Nanobody substitutions against a STAS domain

A single arginine stands out on a largely helical patch of this target, a STAS domain-containing protein from the Bacteroidota/Chlorobiota group, among mostly hydrophobic and small polar residues. All structures and binding outcomes here come from a prediction model, not from laboratory tests.

Target sequence: MMVSHQNAKAASIQLGTNVLGGADAVEFSTLVRELGDKGVTTLVIDMSNVQIMNSSGLGMLVASLSTMRKFGGTVKFAAVPEKVQTLLTMTHLNSVFQMYPTTQEALDSQ

Starting nanobody: QVQLVESGGGLVQPGRSLRLSCAASGYISEMVFVAWYRQAPGKQRELVASIFDEEDAFYADSVKGRFTISRDNGKNTVYLQMNSLKPEDTAVYYCNVLELFYWGQGTQVTVSS

In silico complex, binder last:
């Protein structure tokens, strides 16, 4: 995972190739809380490197929205692979998350 | 170890009501996403209702206005209130949480005169 700050209130997390939950979920949730504590209110999850994701991996990403809402913020998805879009549709979470083709487009949105 | 237990199904006449329950065994600090699915014989499993973060609720068109999903955070329990039941609602009903995305035994609902 790689974190980039656009400014004091906006950051992105670029995911690795395999998003399967487990120990990664603990690390990810800790990172999201730390960003919220630092005043980040717009978090972009960049999926451009993702090749494999399961429901546990999706679950950790979806939970980040609940976490960011507690800090008065939100989460946006960028570069969502077709297989991940299918998972979001099956759960109807595709109507909950704002999705963008690129991280920069997500960061530039209002 | 966390497990989900569906209950509240049964045989009822058309027009009647049932309330399904989904309880977590063990500790869950938070249920962020909860959904009810159903599967009729010979059909694919379909999403019936879901709720995200206590405020983003979805209902399938076939149940909208008749079914209500709700949760009780104090009991780690989610409910599906099913009113005005129809024969086409006959199915096995499953609850699911995204973090544990697995399927248990479900609870049978049969609507027949």
């Amino acid at each position: 995972m790689m974190v980039s700050h656009q400014n004091a209130k906006a950051a992105s997390i670029q995911l690795g190739t395999n998003v399967l939950g487990g120990a990664d979920a603990v690390e990810f949730s800790t990172l999201v809380r730390e960003l919220g504590d630092k005043g980040v209110t717009t978090l972009v999850i960049d999926m451009s490197n993702v090749q494999i994701m399961n429901s546990s991996g999706l679950g950790m990403l979806v939970a980040s929205l609940s976490t960011m809402r507690k800090f008065g913020g939100t989460v946006k998805f960028a570069a969502v692979p077709e297989k991940v879009q299918t998972l979001l549709t099956m759960t109807h979470l595709n109507s909950v998350f704002q999705m963008y083709p690129t991280t920069q487009e997500a960061l530039d949105s209002q | 170890q966390v497990q989900l237990v569906e209950s509240g199904g049964g045989l009822v006449q058309p027009g009647r009501s049932l309330r399904l329950s989904c309880a977590a065994s063990g500790y869950i600090s938070e249920m962020v996403f909860v959904a009810w699915y159903r599967q009729a014989p010979g059909k694919q499993r379909e999403l019936v209702a879901s709720i995200f973060d206590e405020e983003d609720a979805f209902y399938a068109d076939s149940v909208k206005g008749r079914f209500t999903i709700s949760r009780d955070n104090g009991k780690n329990t989610v409910y599906l209130q099913m009113n005005s039941l129809k024969p086409e609602d006959t199915a096995v009903y499953y609850c699911n949480v995204l973090e544990l995305f697995y399927w248990g035994q479900g609870t049978q609902v049969t609507v027949s005169s």

Numbering runs sequentially along each chain, without an antibody scheme. Substitutions are always in the binder, and target residues are identified as such. Each variant is built on and compared with the current lead, initially the starting nanobody.

What do V32L, D56Y and F58Y do together? V32 in CDR1 touches target S66. In CDR2, D56 forms a salt bridge with target R69 and touches V96, while F58 meets target H92.

Result: The variant is far less likely to bind, by the model, which cannot place it reliably. Losing the salt bridge may contribute, but the three effects are inseparable.

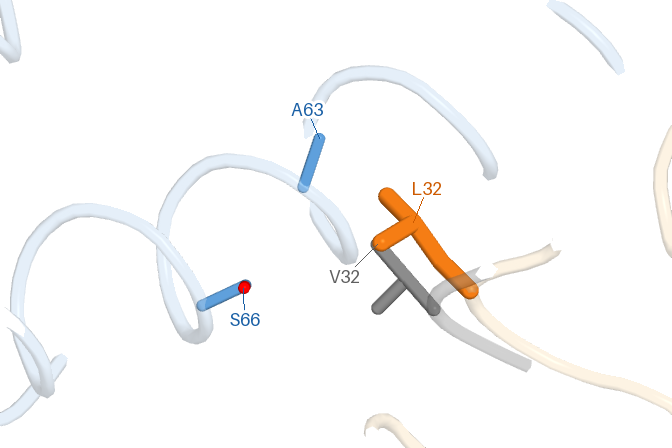
V32L near target A63 and S66, with the old side chain gray, the new one orange and target residues blue. Only one of the repeated predictions is pictured each time, with dashes for its possible hydrogen bonds; the text counts only contacts that most of the models share.

How do F52V and F101D fare? F52 in CDR2 lies against target V62, L65, R69, L93 and V96, while F101 in CDR3 grazes target S55 and T91.

Result: Binding is predicted to be more likely, and this becomes the current lead. V52 keeps only target V96, D101 brushes target N54, S55 and S56, and binder L98 trades target V62 for S55. Removing two rings may let the loops settle, and aspartate plausibly suits that polar edge.

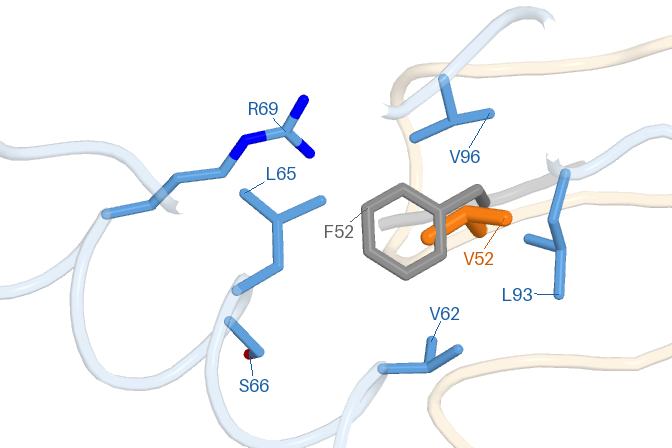
F52V with target V62, L65, S66, R69, L93 and V96.

What about V32F with D53Y? V32 now touches target V62, A63 and S66. D53 in CDR2 hydrogen-bonds to target S66 and pairs with R69.

Result: The modelled chance of binding falls sharply, with no dependable pose. Two new rings may crowd the target helix.

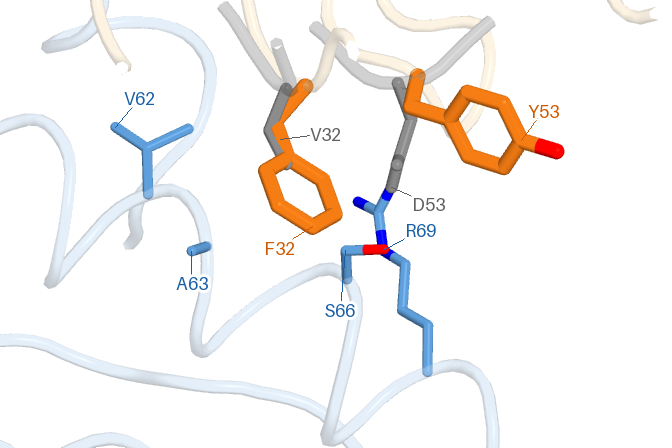
V32F and D53Y with target V62, A63, S66 and R69.

What follows from S50V and L98Y? S50 in CDR2 grazes target T91, and L98 in CDR3 rests on target S55, L58 and G59.

Result: The model rates binding far less likely and finds no convincing placement. Tyrosine may be too large for the hollow over target G59.

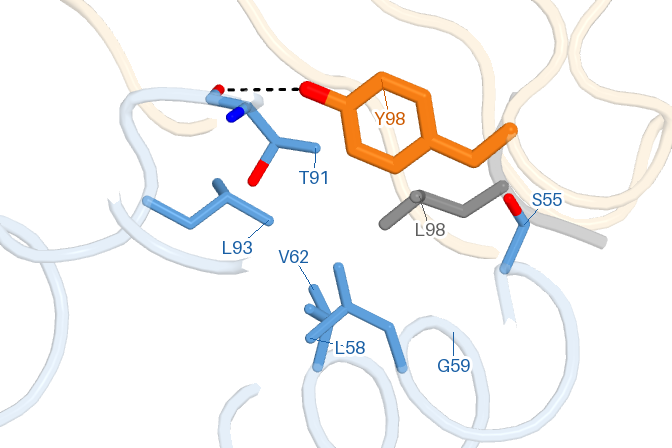
L98Y with target S55, L58, G59, V62, T91 and L93.

How does D53L pair with D101S? D53 bonds to target S66 and R69, while D101 brushes target N54, S55 and S56.

Result: This variant is less likely to bind, by the model. L53 lies against target L65, S66 and R69, and S101 hydrogen-bonds to target S55. The cost may lie in lost salt bridges, from binder D53 to target R69 and binder E30 to target K70. Binder V32 and D56 also lose contacts.

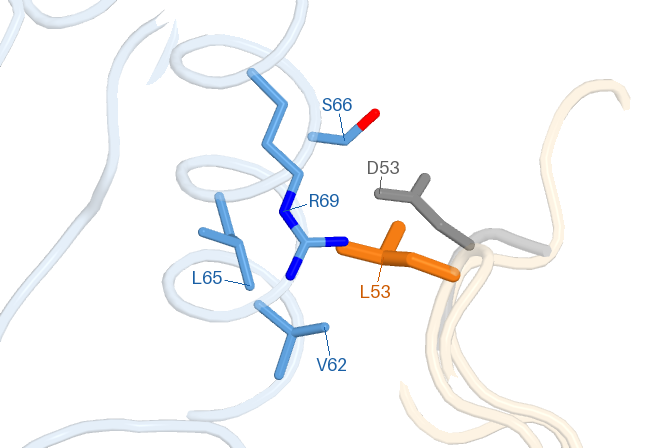
D53L with target V62, L65, S66 and R69.

What happens with E55W, D56E and L98N? E55 and D56 in CDR2 both pair with target R69, D56 also touches target V96, and L98 covers target S55, L58 and G59.

Result: Predicted binding becomes much less likely, and the pose is uncertain. Tryptophan removes a charge and asparagine puts a polar group on a greasy spot, either of which could hurt.

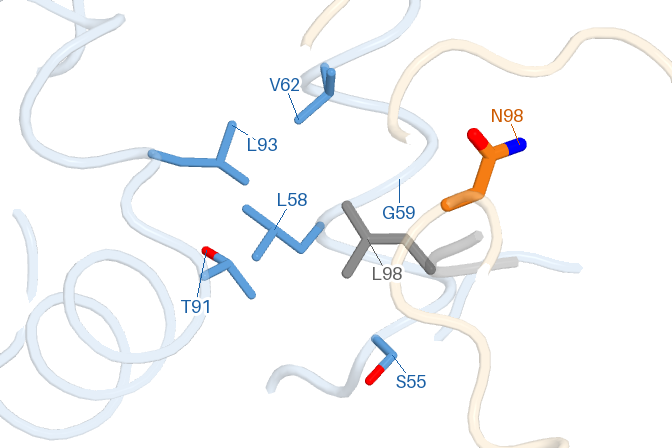
L98N, overlaid on the earlier design's pose, with target S55, L58, G59, V62, T91 and L93.

And F33M, E99D and L100F? F33 in CDR1 rests on target T91 and L93. In CDR3, E99 grazes target S56 and L100 has no lasting contact.

Result: The model finds binding less likely. M33 keeps both partners, D99 grazes target S55, and F100 touches target S55 and T91. The backbones of F100 and L98 hydrogen-bond to target S55, but L98 stops packing there and binder E30 loses target K70. These mixed changes do not clearly explain the decline.

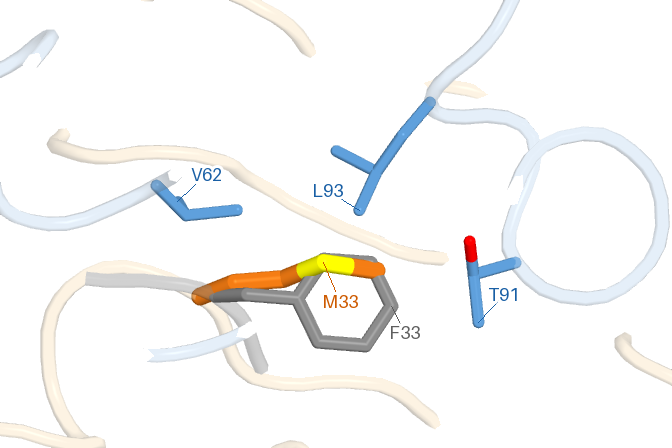
F33M with target V62, T91 and L93.

What comes of D53L, F58G and L98I? D53 engages target S66 and R69, F58 touches target H92, and L98 meets target S55, L58 and G59.

Result: Binding is far less likely in the prediction, which yields no trustworthy complex. Glycine leaves nothing to cover target H92, and isoleucine's early branch may fit poorly.

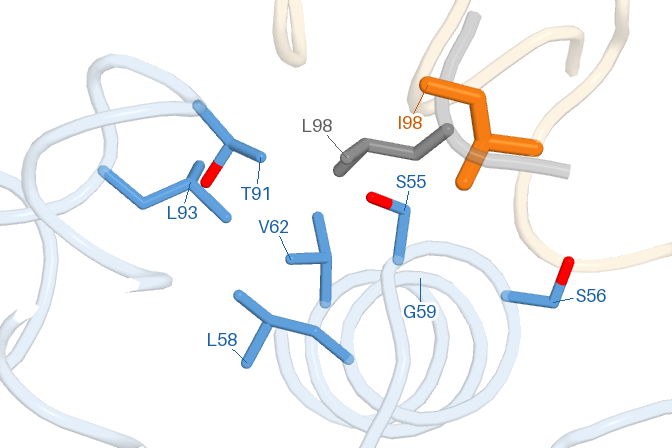
L98I with target S55, S56, L58, G59, V62, T91 and L93.

How does V32L do alongside F58S? V32 touches target V62, A63 and S66, and F58 lies against target H92.

Result: By the model, this pair is much less likely to bind and has no settled position. Serine may be too small to replace the ring.

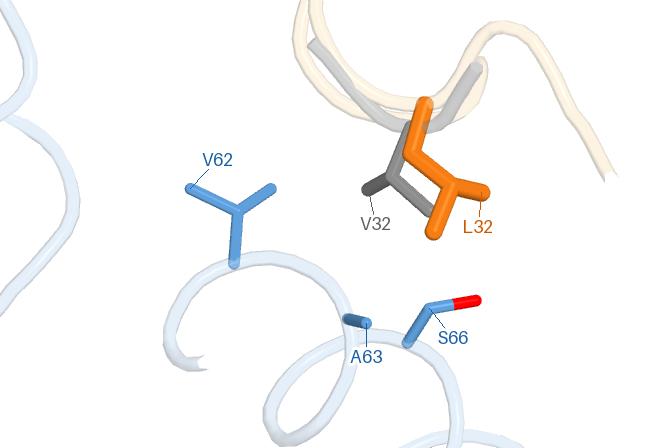
V32L with target V62, A63 and S66.

What is the effect of V32D and F33N? V32 meets target V62, A63 and S66, while F33 meets target T91 and L93.

Result: The computed likelihood of binding drops steeply, leaving the pose unresolved. Burying polar groups against this largely nonpolar surface is probably costly.

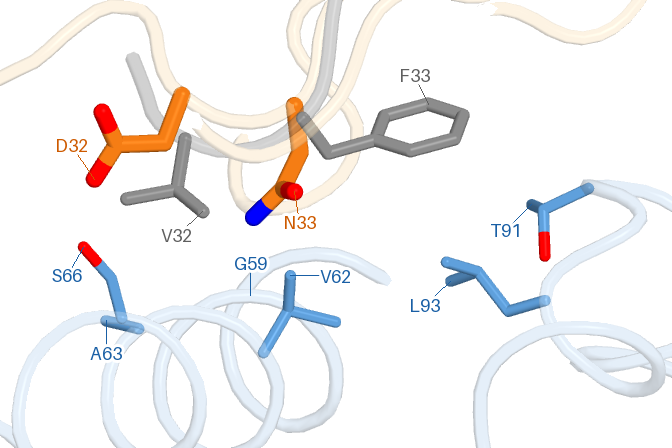
F33N and V32D, overlaid on the earlier design's pose, with target G59, V62, A63, S66, T91 and L93.

Where do D56Y and L98E take the design? D56 contacts target R69 and V96, and L98 sits on target S55, L58 and G59.

Result: It is far less likely to bind, by the model, and no reliable arrangement emerges. The pair removes a charge that has a partner and may bury one that has none.

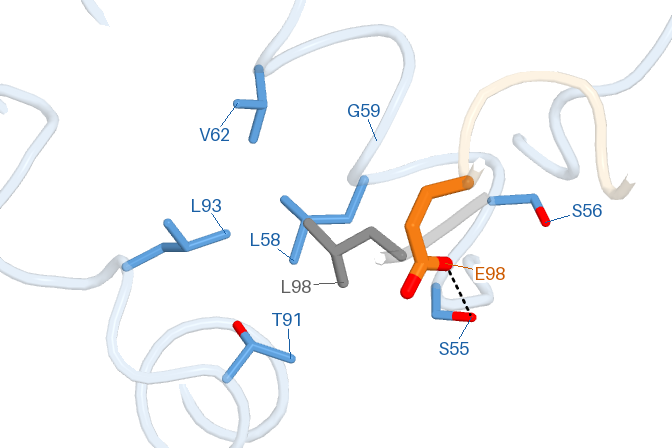
L98E with target S55, S56, L58, G59, V62, T91 and L93.

What about F33V with V52F? F33 touches target T91 and L93, and V52 touches target V96.

Result: Modelled binding is much less likely, without a credible pose. The starting nanobody has a defined interface with F52, so suspicion falls more on losing the ring at 33.

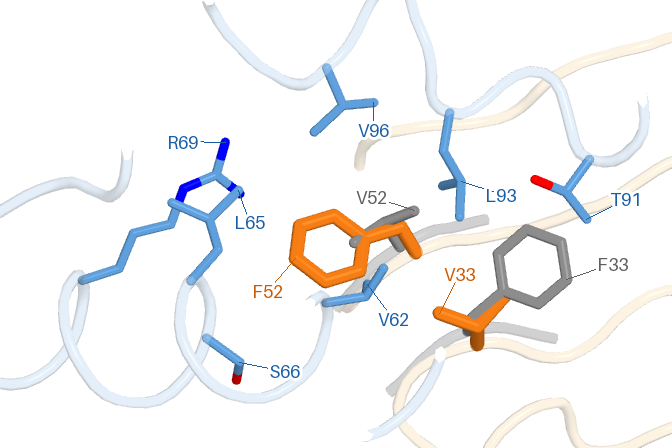
V52F and F33V with target V62, L65, S66, R69, T91, L93 and V96.

How do F58Y and L100V compare with the lead? F58 rests on target H92, while L100 makes no consistent contact.

Result: The variant is more likely to bind, by the model, and takes over as the current lead. Y58 still covers target H92, and V100 grazes target S55. Binder L98 regains target V62 and gains a backbone hydrogen bond to target S55, suggesting a better-seated CDR3. F58Y evidently can be accommodated, despite the first variant.

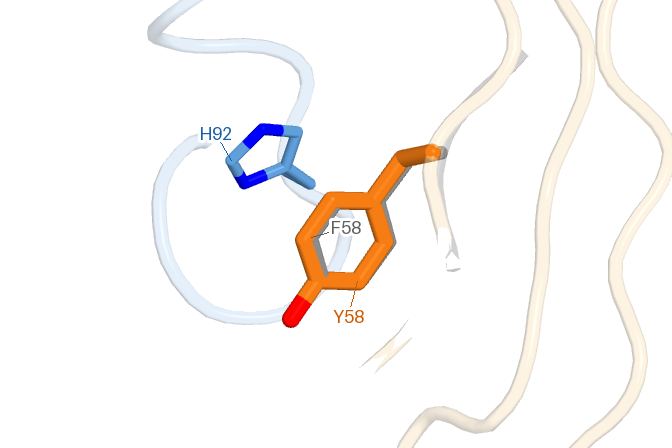
F58Y with target H92.

What do F33L and L98E change? F33 lies on target T91 and L93. L98 touches target S55, L58, G59 and V62, and its backbone bonds to target S55 and S56.

Result: The predicted chance of binding plunges, and placement is unreliable. As in the other L98E variant, a charge in a nonpolar hollow is a plausible cause.

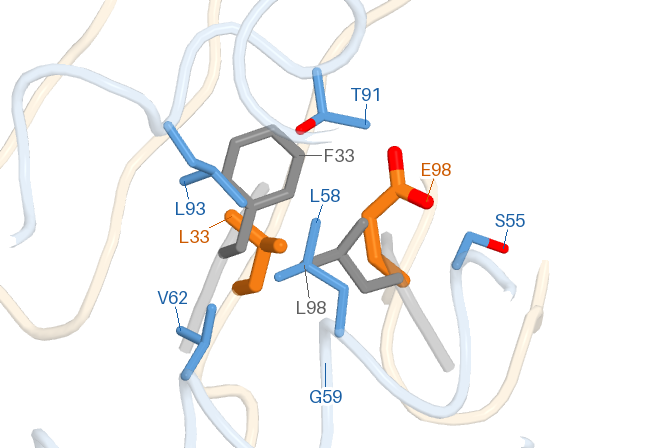
L98E and F33L with target S55, L58, G59, V62, T91 and L93.

What happens with S50R, L98R and D101G? S50 grazes target T91, L98 nestles among target S55, L58, G59 and V62, and D101 brushes target N54 and S55.

Result: Binding is far less likely, according to the model. R50 hydrogen-bonds to target S95 and the backbone of T91 and H92, and binder Y58 bonds to target H92. However, R98 only skims the target and G101 has no stable contact. The new bonds apparently cannot make up for a loosened CDR3.

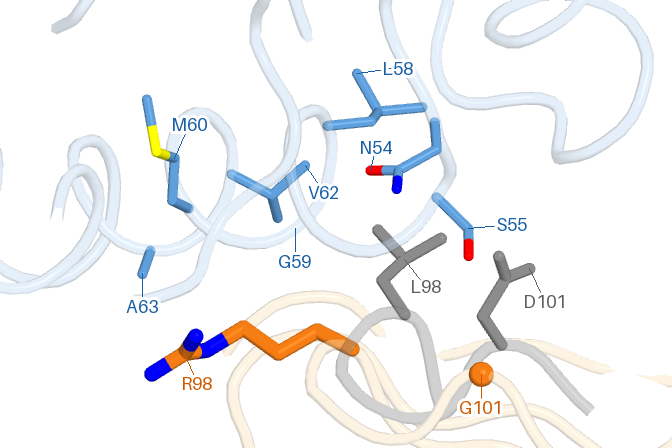
L98R and D101G with target N54, S55, L58, G59, M60, V62 and A63.

How does V32L combine with Y58G? V32 contacts target V62, A63 and S66, and Y58 covers target H92.

Result: The model makes binding much less likely and offers no firm pose. Every variant lacking a ring at 58 fares this way, suggesting that the ring matters.

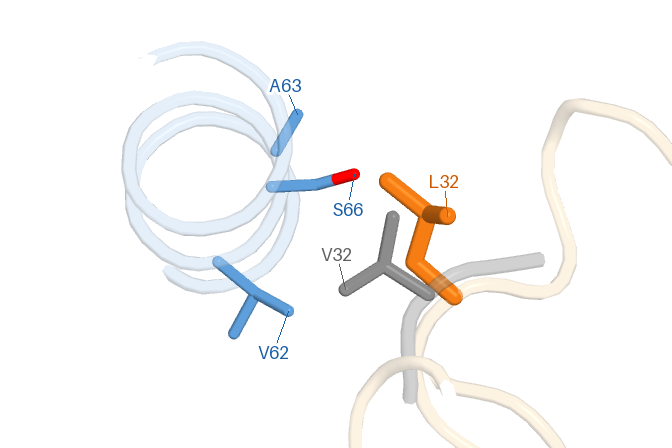
V32L with target V62, A63 and S66.

What do L98F and E99I bring? L98 touches target S55, L58, G59 and V62, with backbone bonds to target S55 and S56. E99 grazes target S56.

Result: This design is predicted to be less likely to bind. F98 retains only target G59, and I99 brushes target S55. Shape, as well as hydrophobicity, seems to count at 98.

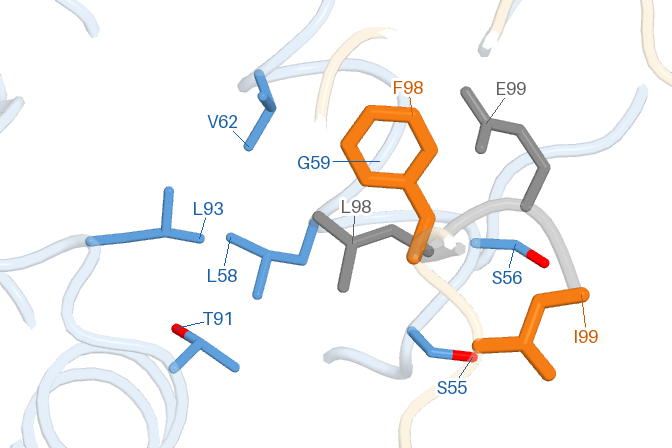
L98F and E99I with target S55, S56, L58, G59, V62, T91 and L93.

How do V32L, F33Y and D53L work together? V32 touches target V62, A63 and S66, F33 rests on target T91 and L93, and D53 bonds to target S66 and R69.

Result: Binding is more likely, by the model, making this the current lead. L32 touches only target A63, while L53 covers target V62, L65 and S66. Y33 keeps its partners and hydrogen-bonds to the backbone of target T91. Binder V52 gains target L93, E55 gains target V96, and the V100 backbone bonds to target S55. Binder D56 loses both partners, and L98 loses target V62. The new bonds and packing may outweigh the lost salt bridges. V32L and D53L both appear in poorer variants, so their value probably depends on context.

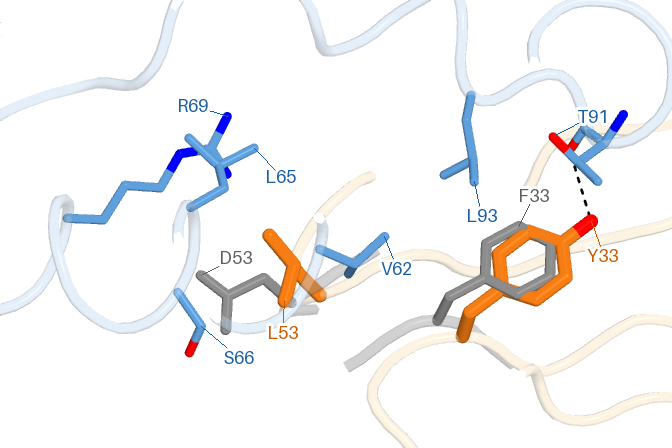
D53L and F33Y with target V62, L65, S66, R69, T91 and L93.

This lead is the best design overall, carrying V32L, F33Y, F52V, D53L, F58Y, L100V and F101D. It is predicted to be far more likely to bind than the start, with a confidently modelled interface.

Final nanobody: QVQLVESGGGLVQPGRSLRLSCAASGYISEMLYVAWYRQAPGKQRELVASIVLEEDAYYADSVKGRFTISRDNGKNTVYLQMNSLKPEDTAVYYCNVLEVDYWGQGTQVTVSS

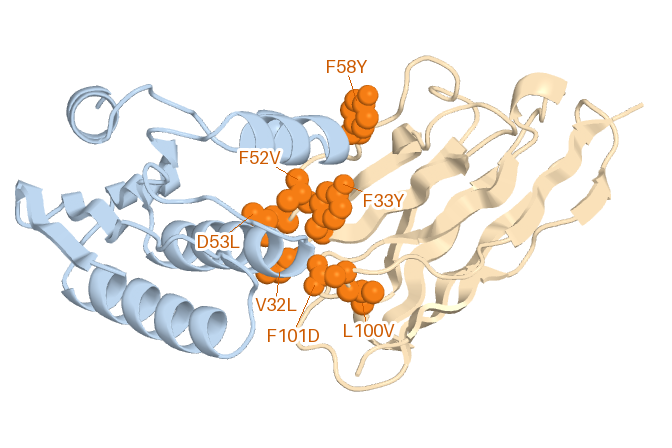
The whole final complex, with the target pale blue, the binder pale orange and side chains that differ from the start as orange spheres.

What does this target want from a binder? Substitutions always come in groups here, so individual preferences are inferences. The predictions favor leucine at 98 over target L58 and G59, and aromatic rings at 33 and 58, ending with tyrosines against target T91, L93 and H92. Framework L47 also supports target T91 and H92.

They favor aliphatic side chains at 32, 52 and 53 for the surface around target V62, A63, L65 and V96, with E55 remaining to pair with target R69. At the polar edge, target N54, S55 and S56 take hydrogen bonds from the CDR3 backbone and, in the final design, D101. The predictions argue against replacing L98, removing either ring, or putting polar side chains at both 32 and 33.